Researcher: The site on this tyrosine-type recombinase/integrase is mostly helical, with aliphatic and aromatic side chains lying among polar ones. How does a small binder cover the oily parts without stranding polar groups away from water?

The target sequence is: MILWHLYCYIFSNTSVLMTIQNKVTNATSVLVIKSLFSFAVQTGYLTLNVGSFLKTPKAKENLADRILDVSQVQGLIKYGVKNDRDRLMLLLMYGCGLRVSEVVGLTWNDFKKHGDGGKVTVFGKGSKTRVVIIPDWLWVRVKEFEKYHRVNQYVFISRNHNKMNRSVVHTMIKRACKRSGIDERASAHWLRHSHASHSLEAGCNLRLLQQSLGHASVTTTERYLHISPDAGSSQFIECDSFS

The starting minibinder, 70 residues long, is: SPLEEQRQIAREFVRYERRKQGGHLSEALFQDIVKVLNQLADIARNDVGIPPSRVLRLSDADIAELRALR

Folding the sequences together gives this model.
Amino acid sequence: MILWHLYCYIFSNTSVLMTIQNKVTNATSVLVIKSLFSFAVQTGYLTLNVGSFLKTPKAKENLADRILDVSQVQGLIKYGVKNDRDRLMLLLMYGCGLRVSEVVGLTWNDFKKHGDGGKVTVFGKGSKTRVVIIPDWLWVRVKEFEKYHRVNQYVFISRNHNKMNRSVVHTMIKRACKRSGIDERASAHWLRHSHASHSLEAGCNLRLLQQSLGHASVTTTERYLHISPDAGSSQFIECDSFS
Amino acid sequence: SPLEEQRQIAREFVRYERRKQGGHLSEALFQDIVKVLNQLADIARNDVGIPPSRVLRLSDADIAELRALR
């Protein structure tokens, strides 16, 4: 009784509540503390629920926290997977911004030569299609993989020569992240977020990115602008125009 | 004893949370409860200056007893 009153008295103090607010930053921990104060009121140790003054921290996850830097993506692709199939799947997810559901559905007929590289027709959500440009360096890898691994209509197949299962690909990505020291929260969507952010940093037009990602609204794509505050716009000021 | 009183309050709080969750505590929530009780003990000792002999920090035995209440 006396020591419980001591805790309730101490943690009801404004200075101590500020200490709790500053030191306990995990949202679930703050909710447990609030529950402890509610328990104290219900049992008669407190007359006022002072836990109501604690602000629950918003989840610290935001889009910026789900962007890998280029060196992390390179490490994931180089060290995270052990075979050419899985490496090419990662390269397409990052290099072209494809979803797992789109990657597992790719057929060899979806790929066409385009200039020095290629293009791929992607069946997106809601039966919509889009065409994504494949840069030269990636096109070379697609053609090399085709040379040695083409068995049926599907680009990516299981050991049984069936279309790859999405859950198997998600599991492969989790294992690859673990092997390469990537944040354990990482998923296939982080590769797609990283593609979008890195493309904007490199000067990709927002509308072109929206079309490449298959977003219905430009607002969804605009989320990446906050993460890339330096788009390198100064690099496009042409001094020669004034000479 | 003062520490045993704090153990009794911890048991009552675990029962309160179990009741609130419909009769069973998940291991994740149980671990969060233990973490919080020890965080508050550390704040009481380190930031308020209450002697360690008057503040319960849950031992492995205390945690095992509380886990049985889930």

Modeller: It lays its first two helices and a following loop against the site. Each variant makes one change to the incumbent, the best design so far, and is compared with it. All structures and binding effects here are predicted by computation, not measured in a laboratory.

Researcher: What does Gln6Val do, in the binder's first helix?

Modeller: Predicted affinity increases. Gln6 has no lasting contact with the target, whereas valine rests against target Leu3 and Tyr7, probably because a compact nonpolar group suits those neighbours. Elsewhere, binder Val48 reaches target Val16, while binder Ile50 and the backbone of Arg54 engage target Tyr7. This variant becomes the incumbent.

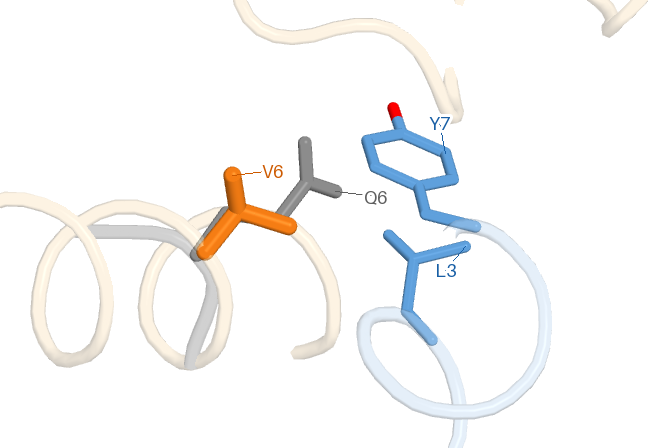
Gln6Val beside target Leu3 and Tyr7, with the old side chain gray, the new one orange and target residues blue. Only one of the repeated predictions is pictured each time, with dashes for its possible hydrogen bonds; the description keeps to bonds found in a majority of the models.

Researcher: And Asp32Thr, in the second helix?

Modeller: Predicted binding is about the same. Aspartate only grazes target Thr28 and Val32, and threonine sits more fully against both, but the closer fit brings no evident benefit. Asp32 stays.

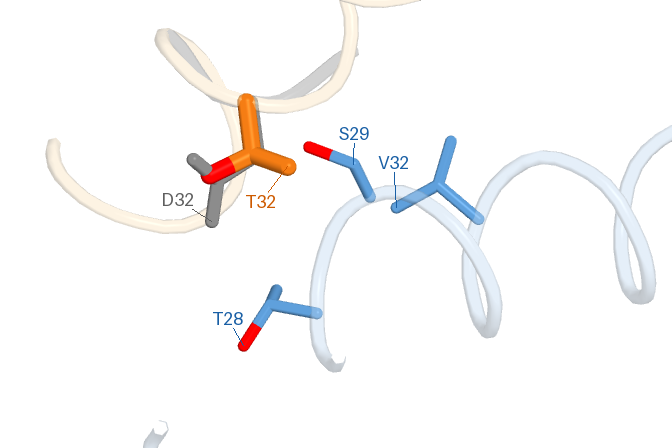
Asp32Thr with target Thr28, Ser29 and Val32.

Researcher: How does Ile50Met fare, in the loop after that helix?

Modeller: The calculation has no real preference, so Ile50 remains. Either hydrophobic side chain covers target Tyr7 and Ile10. The variant also gains a hydrogen bond from the backbone of binder Leu56 to target Tyr7, to no clear advantage.

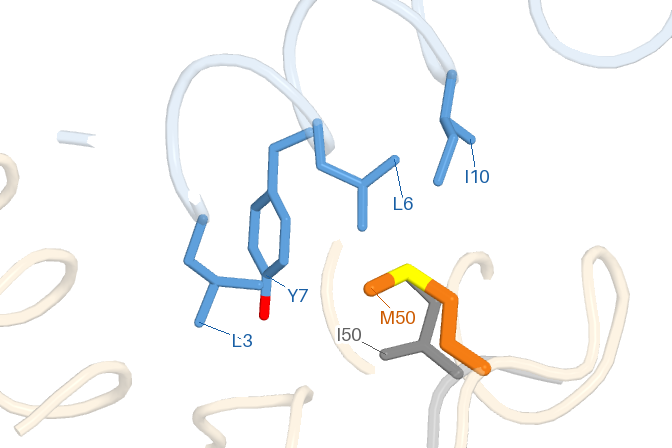
Ile50Met with target Leu3, Leu6, Tyr7 and Ile10.

Researcher: What about Glu5Ile, early in the first helix?

Modeller: It is predicted to bind more weakly. Glutamate lies along the start of the target chain, hydrogen bonding to the backbone from Met1 through Trp4. Exposed amide groups at the beginning of a helix generally welcome a carboxylate, and isoleucine cannot replace those bonds, which likely explains the loss. It touches only target Met1, and binder Val6 and Ile50 also come off target Tyr7. Glu5 is kept.

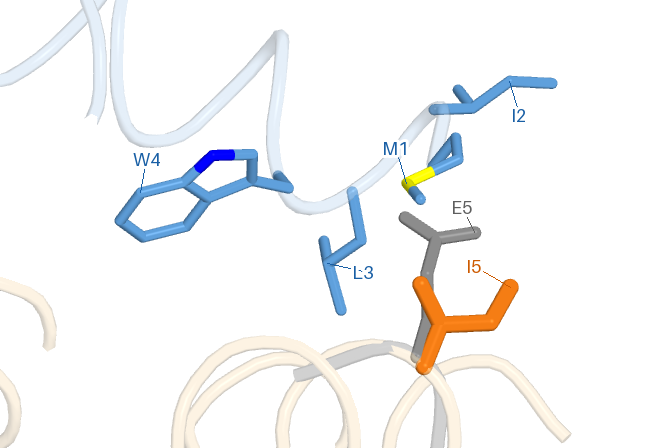
Glu5Ile with target Met1, Ile2, Leu3 and Trp4.

Researcher: And Pro2Val, at the start of the same helix?

Modeller: The calculation disfavors it, and Pro2 stays. Both residues meet target Leu3, so the local contact does not explain the result. Binder Val6 does lose target Tyr7, so proline's rigid ring may help position this end of the helix.

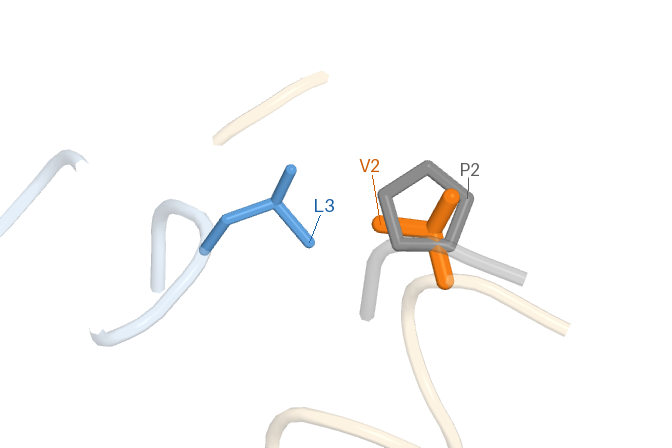
Pro2Val near target Leu3, with the old binder superimposed on the new pose.

Researcher: What happens with Leu40Phe, in the middle of the second helix?

Modeller: Predicted affinity decreases. Leucine fits against target Phe11 and Ile20. Phenylalanine retains Phe11 and reaches target Trp4, Leu36 and Phe37, but gives up Ile20. The stiff, larger ring may fit this hydrophobic space less well despite its wider reach. The incumbent keeps Leu40.

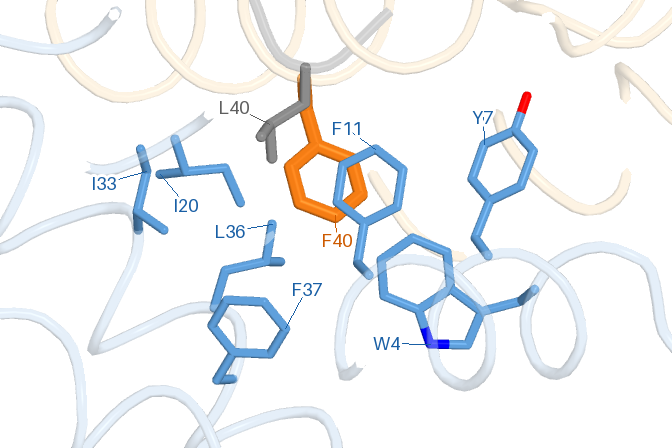
Leu40Phe among target Trp4, Tyr7, Phe11, Ile20, Ile33, Leu36 and Phe37.

Researcher: What is the effect of Arg54Lys, in the loop?

Modeller: Predicted affinity is essentially unchanged. The hydrogen bond to target Tyr7 comes from the binder's backbone here, which lysine supplies just as arginine does. Arg54 is retained.

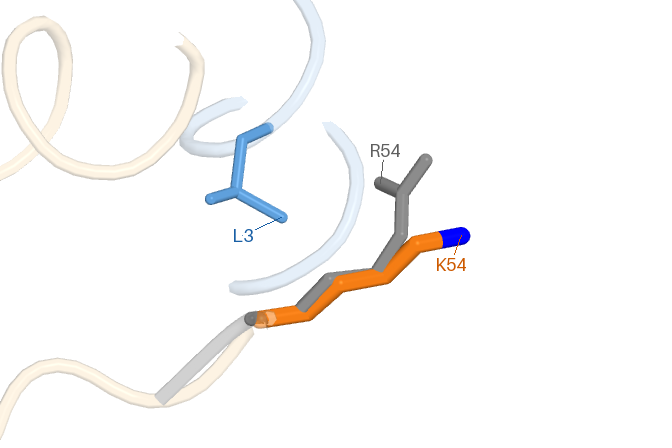
Arg54Lys near target Leu3.

Researcher: How about Glu17Asp, in the first helix?

Modeller: It is strongly disfavored by the calculation, and Glu17 stays. Glutamate hydrogen bonds to target Ser35. Aspartate has the same charge but is a methylene shorter, so it may fail to reach the hydroxyl. That is tentative, because the prediction cannot place this variant reliably on the target.

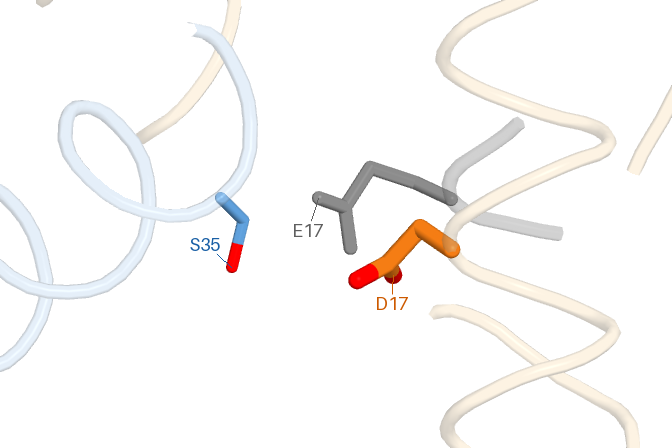
Glu17Asp with target Ser35.

Researcher: What does Ala44Leu do, in the second helix?

Modeller: It is predicted to strengthen binding. Alanine's methyl group scarcely reaches target Phe11, while leucine settles against target Tyr7, Ile10 and Phe11. Filling this hydrophobic space apparently outweighs the loss of contact between binder Ile50 and target Tyr7. The new incumbent carries both Val6 and Leu44.

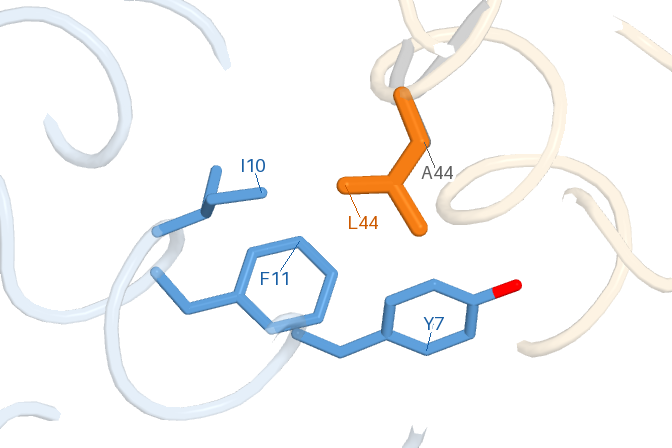
Ala44Leu with target Tyr7, Ile10 and Phe11.

Researcher: And Leu37Val, earlier in that helix?

Modeller: Modelled binding holds about level. Leucine only brushes target Leu36, and valine makes no persistent contact, so there seems to be little to lose. Leu37 remains.

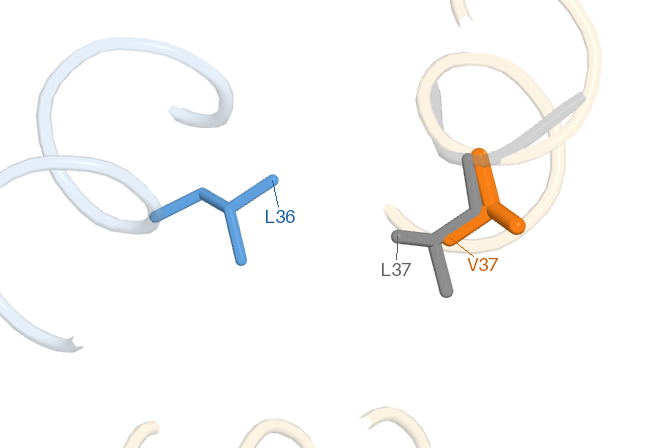
Leu37Val near target Leu36.

Researcher: What comes of Phe13Leu, in the first helix?

Modeller: Predicted affinity decreases sharply. The phenyl ring spans target Val32, Ser35, Leu36 and Phe39, of which leucine holds only Leu36. Binder Ile9 also loses target Tyr45. New contacts from binder Ile33 to target Val32 and binder Ile43 to target Thr19 do not compensate. The ring's breadth appears important for covering this helix face, and Phe13 is kept.

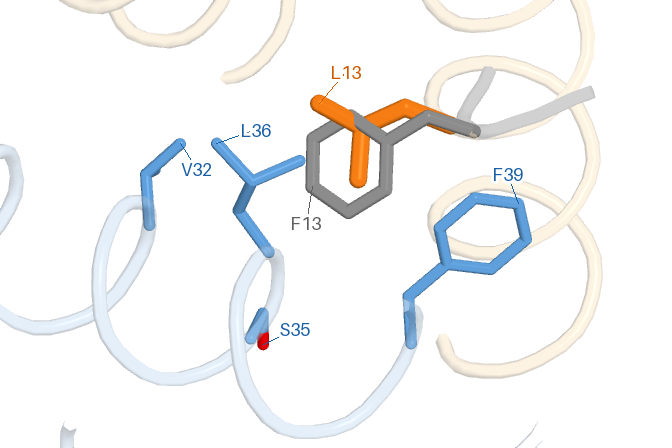
Phe13Leu with target Val32, Ser35, Leu36 and Phe39.

Researcher: Returning to binder position 6, what about Val6Ile?

Modeller: The two are predicted to bind about equally. Isoleucine keeps target Leu3 and Tyr7 and adds Trp4, which suggests that valine already supplies the useful nonpolar cover. Val6 carries forward.

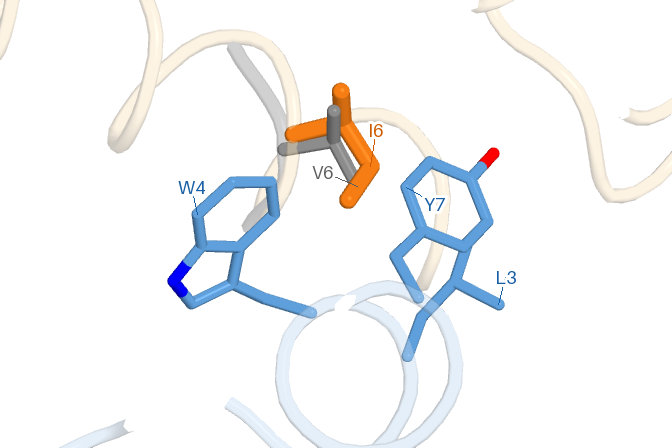
Val6Ile with target Leu3, Trp4 and Tyr7.

Researcher: How does Gln39Trp fare, in the second helix?

Modeller: This change is predicted to weaken binding. Glutamine lightly touches target Val24 and Ser29, whereas tryptophan spreads over target Ile20, Lys23, Val24 and Ile33. Those contacts do not account for the decline, though accommodating so bulky a ring may have a cost. Gln39 stays.

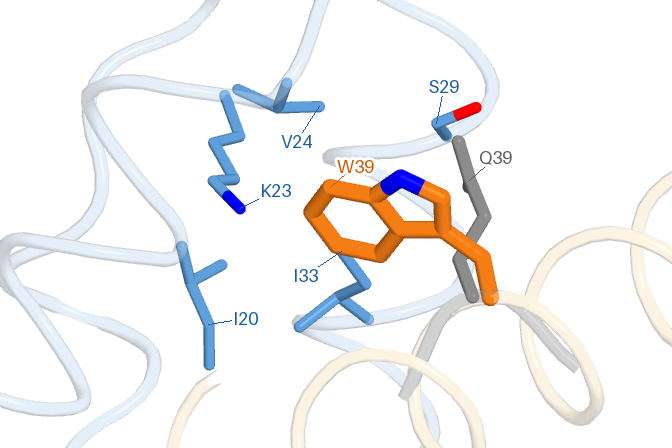
Gln39Trp with target Ile20, Lys23, Val24, Ser29 and Ile33.

Researcher: And Leu44Val, further along that helix?

Modeller: The variant is predicted to bind more weakly, so Leu44 stays. Valine still meets target Tyr7 and Phe11 but misses Ile10. Since alanine also falls short, this position seems to need leucine's reach as well as its hydrophobicity.

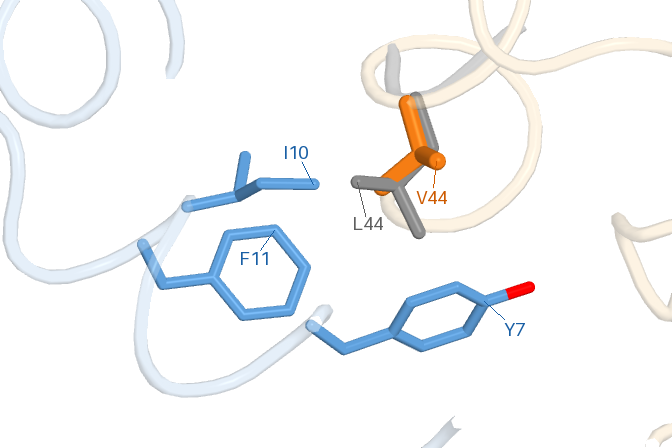
Leu44Val with target Tyr7, Ile10 and Phe11.

Researcher: Back in the first helix, what does Glu17Gln do?

Modeller: It leaves predicted affinity about where it is. Glutamine is neutral but matches glutamate in length and preserves the hydrogen bond to target Ser35. Taken with the aspartate result, this suggests that reach matters more than charge. The incumbent retains Glu17.

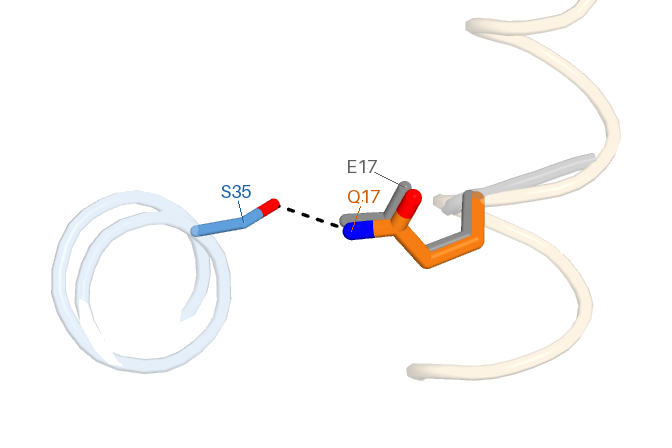
Glu17Gln with target Ser35.

Researcher: What about Asp32Glu, in the second helix?

Modeller: The calculation favors neither, and Asp32 remains. In the current incumbent, aspartate hydrogen bonds to target Thr28. Glutamate instead lies against target Thr28, Ser29 and Val32, bonding to both the backbone and side chain of Ser29, while binder Leu40 gains target Ile33. As with threonine, the added contact may merely offset lost interactions with water.

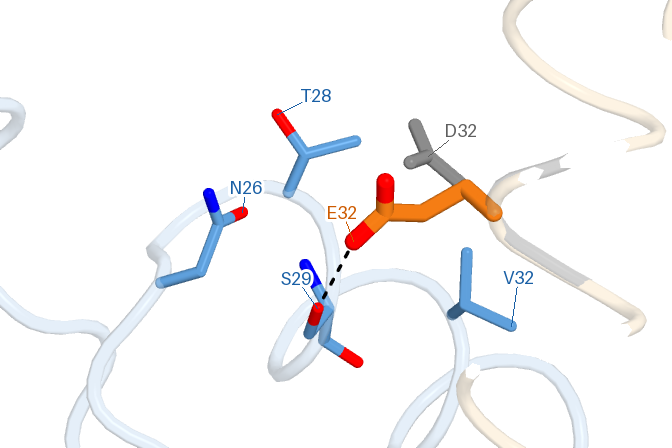
Asp32Glu with target Asn26, Thr28, Ser29 and Val32.

Researcher: Which design comes out best overall?

Modeller: The incumbent with Gln6Val and Ala44Leu. It is predicted to bind much more tightly than the starting design, and its interface is modelled with confidence.

Its sequence is: SPLEEVRQIAREFVRYERRKQGGHLSEALFQDIVKVLNQLADILRNDVGIPPSRVLRLSDADIAELRALR

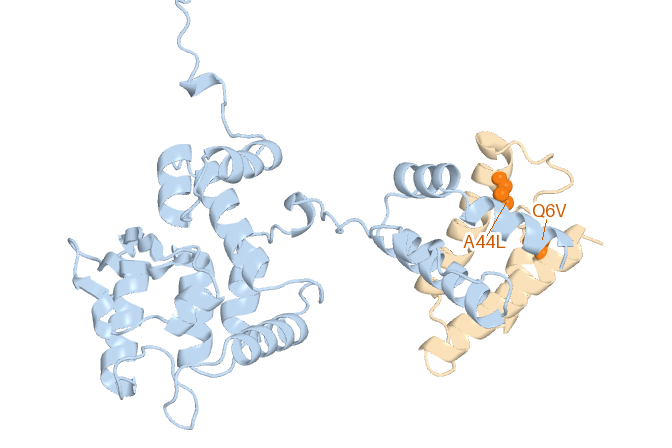
The whole final complex, with the target pale blue, the binder pale orange and the changed side chains, Val6 and Leu44, as orange spheres.

Researcher: So what does this target want from a binder?

Modeller: The predictions favor hydrophobic side chains sized to each patch. That means a broad aromatic ring at binder position 13, over target Val32, Leu36 and Phe39, and valine or isoleucine at position 6, against target Leu3 and Tyr7. Leucines at positions 40 and 44 share target Phe11 and extend to Ile20 and Ile10 respectively.

Around these, the calculation prefers binder Glu5 for the backbone at the start of the target chain, Pro2 at the head of the first helix, and glutamate or glutamine at position 17 to reach target Ser35. Binder positions 32, 37, 50 and 54 tolerate the changes tried. The predictions argue against shortening the side chains at 13, 17 or 44, swapping Glu5 or Pro2 for a branched hydrophobe, and putting large rings at 39 or 40, even when they touch more of the target.